The target is the phage tail tip lysozyme from Novosphingobium.

Target sequence: MPNFIRLAPAIMGDLIIAFELTPVQAAAIVGNLGTESANFTAYHERGQAENKGGYGWAQWTGPRRKTFFAWADAHHLQRDSEAASLGYLEHELNTSYRRSITTLKKQSDLNKATHAFMISFEGPGIPNEADRQNHARIALAEYNRLHPVGSH

Starting binder sequence: QAAFDFEKAFADKNRTFGSLEDFMDFLLRNYNPEAGTMDPAAIPVLKPFSLAEKRAILREVRRRAAEQ

Predicted structure:
């Protein structure tokens, strides 16, 4: 968890700025990514050949992986970089996955927001939803610790 | 890849600040280096900007903050 806790607030900030999200909604995204990326430590899915498996913080596979690589190359970014993963995430959420943002913006409950993003964007074969919701709770708590607004 | 023109984006969309440097100074004053992002109270000034512009602005704020 230390790596996730260290990185989550800035990633949440980027998403809040990019999409005008609430901290709850941003934490829902970051919670899903934390589970997908093993706390932002993994880019390539462990045990897979170079040309196979998930890649990036959202574990892009198949056609989405190819598009991710092309996007990163076009932006002169390393495939295994934070800038590539976050940049392509934001690109998809502004284009082909814009409805994931629209659906997420209807949510005010952290667990429901985390679920909505899991279903609409990630679509995982093995949900592991409790882990995503735990990551989201931790991300939101750390963000709020760093940005106190004088209320509970 | 398209180069981001901070001065043009600012001139097109600014309603509050007297100059680009005043805008950047405001963002830097409200940047939280421990969190790696801006304080929530400062985020509304970015609302007029597009996604690409917001990303470029935040990147520039972080770059300037690291130089301090």
């Amino acid at each position: 968890m230390p790596n996730f806790i260290r990185l989550a607030p800035a990633i949440m900030g980027d998403l809040i700025i990019a999409f005008e999200l609430t901290p709850v909604q941003a934490a829902a995204i970051v919670g899903n990514l934390g589970t997908e990326s093993a706390n932002f430590t993994a880019y390539h899915e462990r045990g897979q050949a170079e040309n196979k498996g998930g890649y990036g913080w959202a574990q892009w596979t198949g056609p989405r992986r190819k598009t991710f690589f092309a996007w990163a190359d076009a932006h002169h970014l390393q495939r295994d970089s934070e800038a590539a993963s976050l940049g392509y995430l934001e690109h998809e959420l502004n284009t082909s996955y814009r409805r994931s943002i629209t659906t997420l913006k209807k949510q005010s409950d952290l667990n429901k927001a985390t679920h909505a993003f899991m279903i609409s964007f990630e679509g995982p074969g093995i949900p592991n939803e409790a882990d995503r919701q735990n990551h989201a709770r931790i991300a939101l708590a750390e963000y709020n610790r760093l940005h106190p607004v004088g209320s509970h | 890849q398209a180069a981001f023109d901070f001065e043009k984006a600012f001139a097109d969309k600014n309603r509050t600040f007297g100059s680009l440097e005043d805008f950047m100074d405001f963002l830097l004053r409200n940047y939280n280096p421990e969190a790696g992002t801006m304080d929530p109270a400062a985020i509304p000034v970015l609302k007029p900007f597009s996604l690409a512009e917001k990303r470029a602005i935040l990147r520039e704020v972080r770059r300037r903050a690291a130089e301090q």

Every structure and every change in binding described here is a computed prediction, with no measurement to confirm it.

## Trial 1: Thr37Phe

The binder's loop residue Thr37 rests against target Gly13. Replacing it with phenylalanine is predicted to be helpful, and the variant becomes the running best.

The ring keeps that contact and reaches target Pro9, Ala10, Tyr143, Leu146 and His147. Glycine has no side chain, so it probably leaves a hollow that a ring fills better than threonine. Elsewhere, binder Pro40 meets target Ile16, while target Glu20 gains a contact with binder Ile43 and a salt bridge with binder Lys47. The costs include binder Glu34's salt bridge to target Arg145 and binder Ala35's backbone hydrogen bond to target Ala10.

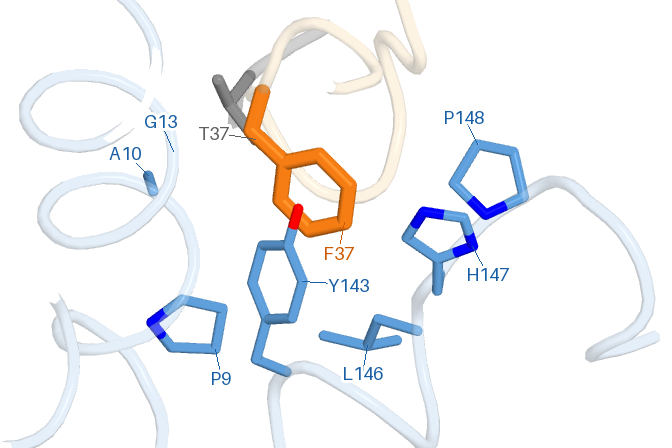
Thr37Phe, with the old side chain gray, the new one orange, and target residues including Pro9, Gly13, Tyr143 and Leu146 blue. In every panel, a dashed line is a polar contact in that particular model; the text goes by what most predictions agree on, which may be fewer bonds.

## Trial 2: Ile43Lys

Ile43, in the binder's third helix, touches target Ile17 and Glu20. Lysine here is predicted to be very harmful, and no reliable binding arrangement emerges. It could in principle pair with the glutamate, but losing a branched, nonpolar side chain beside target Ile17 probably costs more.

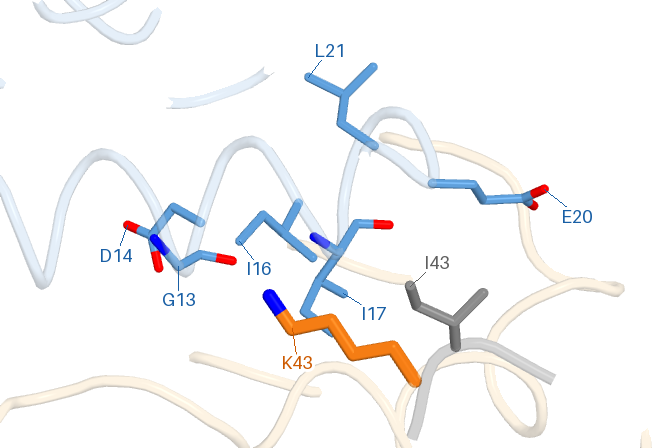
Ile43Lys overlaid on the running best, near target Ile16, Ile17 and Glu20.

## Trial 3: Met38Asp/Pro40Tyr/Leu51Gln

In the binder, loop residue Met38 contacts target Ile17, third-helix Pro40 contacts target Ile16, and fourth-helix Leu51 lies against target Ala18, Glu90 and Asn94. Together, the replacements are predicted to be strongly harmful. The binder cannot be placed with confidence, and this trial alone cannot assign the blame.

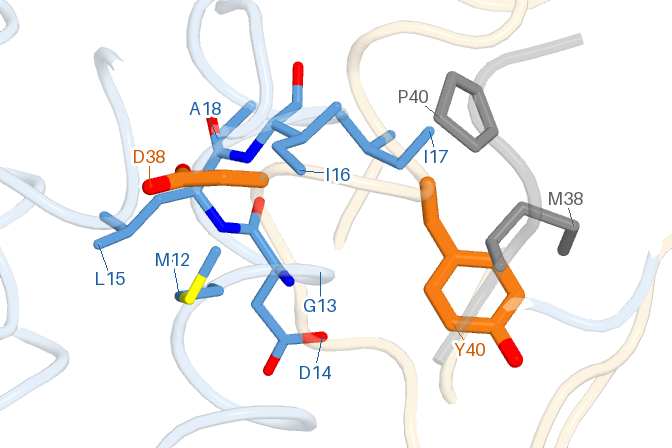
Pro40Tyr and Met38Asp overlaid on the running best, near target Ile16 and Ile17.

## Trial 4: Lys47Arg

Lys47, in the binder's third helix, lies against target Glu20 and forms a salt bridge with it. Arginine is predicted to be helpful, and it joins Phe37 in the running best.

Both interactions persist, and binder Pro40 gains a contact with target His147. Arginine's broad guanidinium group may engage the carboxylate better, although such similar contacts do not establish the reason.

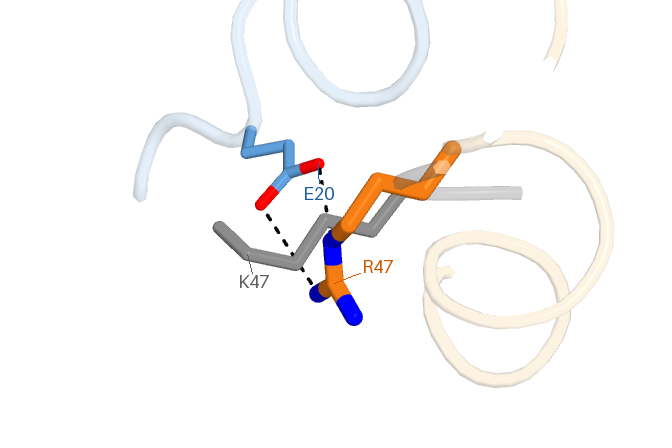
Lys47Arg beside target Glu20.

## Trial 5: Pro40Tyr

Binder Pro40 now sits against target Ile16 and His147. On its own, tyrosine is predicted to be very harmful, leaving the structure of the complex uncertain. A bulky ring may not fit where compact proline does, and proline may also help shape the start of the helix.

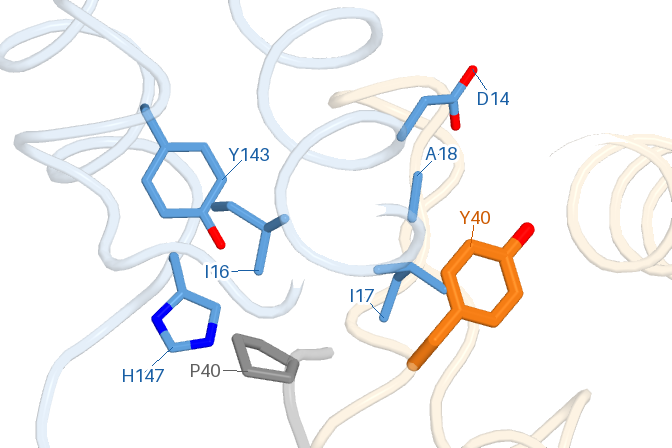
Pro40Tyr overlaid on the running best, near target Ile16, Tyr143 and His147.

## Trial 6: Ile43Phe/Leu51Val/Arg55Met

Binder Ile43 touches target Ile17 and Glu20, binder Leu51 touches target Ala18, Glu90 and Asn94, and binder Arg55 forms a salt bridge with that same Glu90. The combination is predicted to be severely harmful, and it yields no dependable complex. Methionine cannot keep the salt bridge, and the other replacements reshape nonpolar contacts, but their effects cannot be separated.

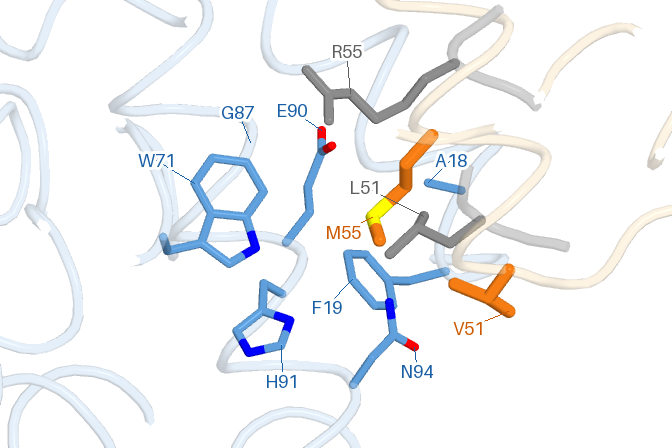
Leu51Val and Arg55Met, with target residues including Ala18, Glu90 and Asn94.

## Trial 7: Met38Asp

Met38 reaches from the binder's loop to target Ile17. Aspartate alone is predicted to be very harmful, with no trustworthy placement of the binder. A short, charged side chain is probably a poor substitute for flexible methionine against a hydrophobic surface.

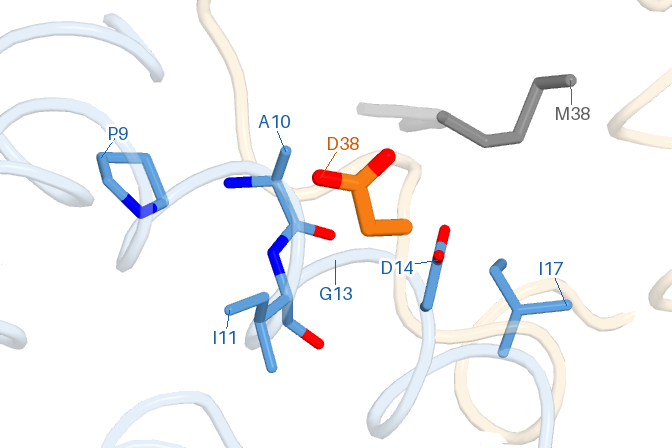
Met38Asp overlaid on the running best, near target Gly13, Asp14 and Ile17.

## Trial 8: Ala2Pro

Ala2, near the binder's amino terminus, has no lasting contact with the target. Proline at this position is predicted to be strongly harmful. The binding arrangement becomes uncertain, a result the contacts do not explain.

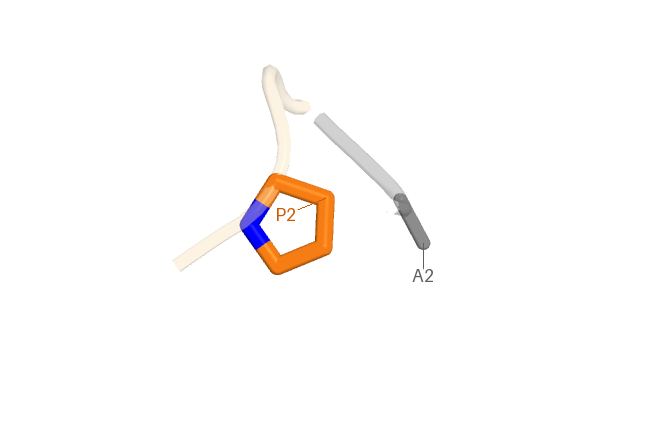
Ala2Pro overlaid on the running best, with no target residue close enough to draw.

## Trial 9: Ala35Thr/Phe37Thr/Asp39Thr

All three positions lie in one binder loop. Ala35 touches target Leu146, Phe37 covers target Pro9, Gly13, Tyr143, Leu146 and His147, and Asp39 hydrogen-bonds to that histidine. Changing them all to threonine is predicted to be very harmful.

Binder Thr35 touches target Leu146 and His147, while binder Thr39 only grazes target Ile17. Binder Thr37 meets target Ala10 and Gly13 and hydrogen-bonds to target His147, which loses its contact with binder Pro40. Trial 1 makes the missing ring a likely cause, though the other replacements may contribute.

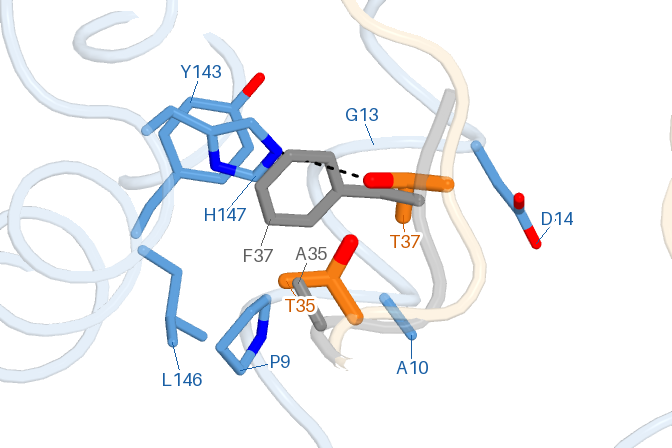
Phe37Thr and Ala35Thr, near target Pro9, Gly13, Tyr143, Leu146 and His147.

## Trial 10: Ile43Lys

Binder Ile43 still contacts target Ile17 and Glu20, but the running best now carries Arg47 one helical turn away. Lysine is again predicted to be very harmful. No convincing complex forms, which suggests that the neighboring arginine does not ease the need for nonpolar contact here.

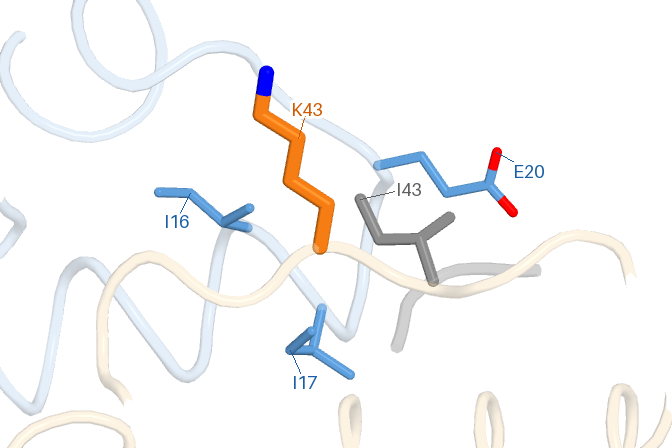
Ile43Lys overlaid on the running best, beside target Ile16, Ile17 and Glu20.

## Trial 11: Asp39Ser

In the binder's loop, Asp39 makes a hydrogen bond to target His147. Serine is predicted to be harmless but brings no clear gain, so the running best keeps aspartate. The smaller side chain only brushes target Ile17 and His147, suggesting that the lost hydrogen bond is worth little.

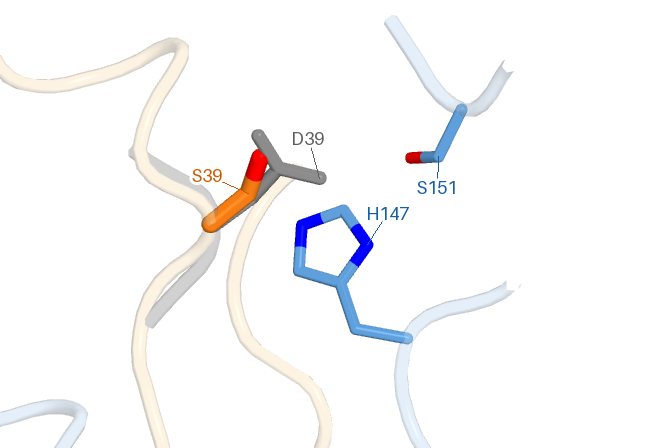
Asp39Ser near target His147 and Ser151.

## Trial 12: Leu51Gln

From the binder's fourth helix, Leu51 presses against target Ala18, Glu90 and Asn94. This single replacement is predicted to be strongly harmful.

Glutamine touches target Ala18 and Phe19 and hydrogen-bonds to target Asn94 and the Ala18 backbone, while binder Arg47 loses its packing against target Glu20. New hydrogen bonds must repay the cost of stripping water from polar groups, and these probably fail to make up for leucine's nonpolar fit.

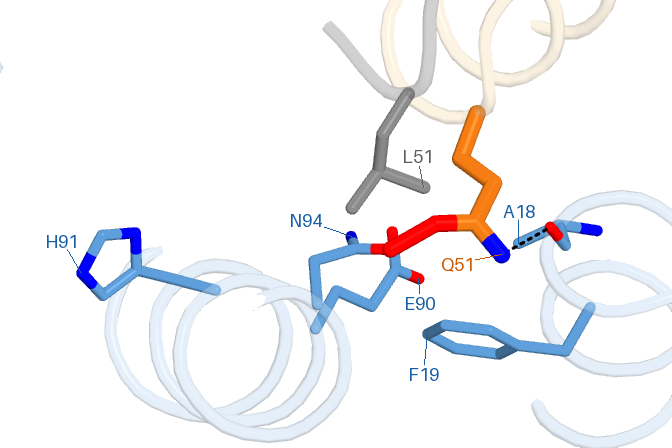
Leu51Gln among target Ala18, Phe19, Glu90 and Asn94.

## Trial 13: Phe37Lys

Binder Phe37 spans the patch running from target Pro9 and Gly13 to Tyr143, Leu146 and His147. Exchanging it for lysine is predicted to be severely harmful, and the binder's position is no longer well defined. Length alone seems insufficient: lysine lacks the ring's flat face and brings a charge to a largely nonpolar site.

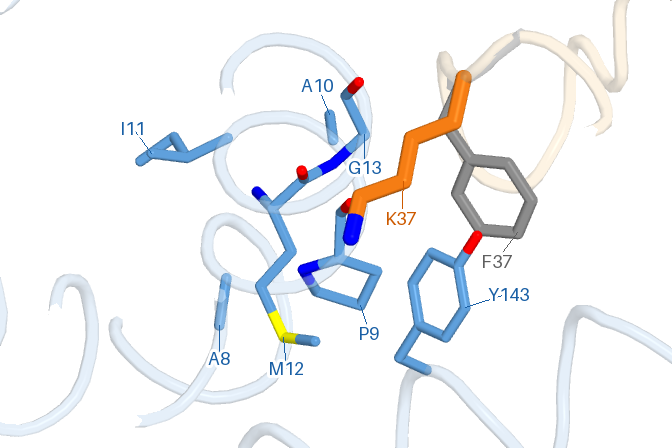
Phe37Lys overlaid on the running best, near target Pro9, Ala10, Gly13 and Tyr143.

## Trial 14: Lys54Arg

Lys54, in the binder's fourth helix, makes only faint contact with target Ile17 and Ala18. Arginine is predicted to be harmful, so lysine stays. The new side chain hydrogen-bonds to the backbone of both target residues, so the contacts do not explain the loss. The larger charged group may be costly to accommodate.

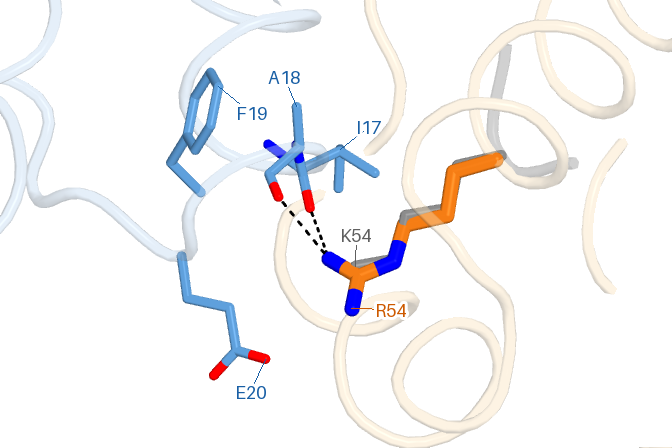
Lys54Arg beside target Ile17, Ala18, Phe19 and Glu20.

## Trial 15: Ile43Arg

This trial returns to binder Ile43, which lies against target Ile17 and Glu20. Arginine is predicted to be very harmful and gives no reliable bound structure. As with lysine, a possible charge pair apparently cannot replace the hydrophobic contact.

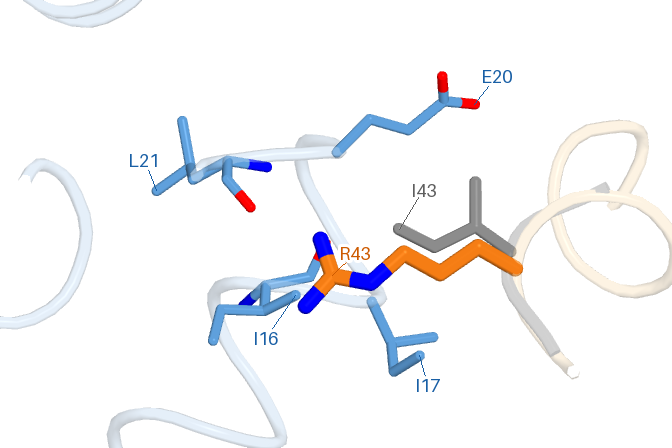
Ile43Arg overlaid on the running best, near target Ile16, Ile17, Glu20 and Leu21.

## Trial 16: Ala3Pro/Asp39Thr/Ala52Glu

Binder Asp39 hydrogen-bonds to target His147, whereas binder Ala3, near the amino terminus, and Ala52, in the fourth helix, have no consistent target contact. The set is predicted to be helpful, and all three replacements enter the running best.

In the binder, Pro3 still has no regular partner, Thr39 rests against target His147, and Glu52 skims target His75. Binder Phe37 regains contact with target Ala10, and binder Leu58 loses contact with target Ile17. The loop may sit better, but no single replacement can take the credit.

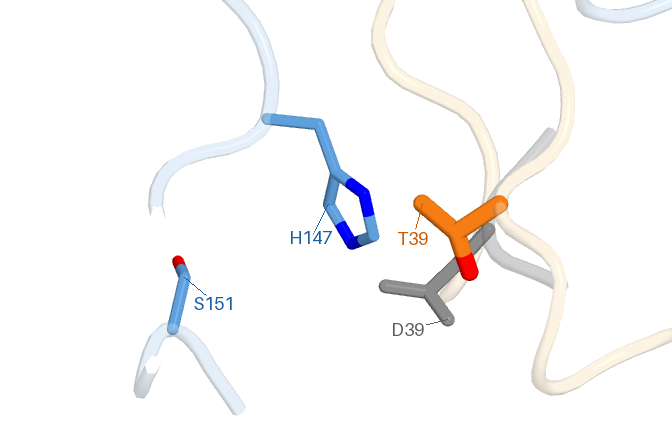
Asp39Thr near target His147 and Ser151.

## The overall best design

The best design carries Ala3Pro/Thr37Phe/Asp39Thr/Lys47Arg/Ala52Glu. It is predicted to bind far better than the starting design, with a confidently modelled interface.

Final binder sequence: QAPFDFEKAFADKNRTFGSLEDFMDFLLRNYNPEAGFMTPAAIPVLRPFSLEEKRAILREVRRRAAEQ

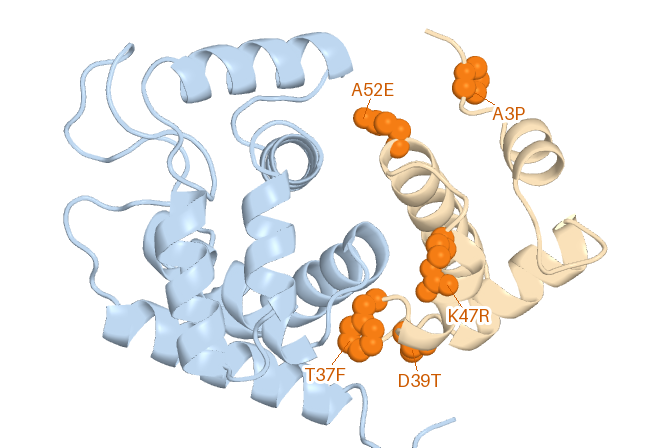
The whole final complex, with the target pale blue, the binder pale orange, and side chains that differ from the start as orange spheres.

## What this target wants from a binder

The predictions favor an aromatic ring at binder position 37, covering target Gly13 and reaching Pro9, Tyr143 and Leu146. They also favor well-fitted nonpolar side chains along the target helix bearing Ile16, Ile17 and Ala18: the binder's flexible Met38, compact Pro40, and branched Ile43 and Leu51.

Around this core, arginine is preferred to lysine at binder position 47, facing target Glu20, while lysine is preferred at 54. Binder Arg55 and Arg62 form modelled salt bridges with target Glu90 and Asp14, respectively, although neither is tested alone. Binder position 39 appears tolerant of small polar residues.

The predictions argue against lysine at binder position 37, aspartate at 38, a bulky ring at 40, positive charge at 43 and, for unclear reasons, proline at 2. They also disfavor trading the nonpolar fit at 51 for hydrogen bonds.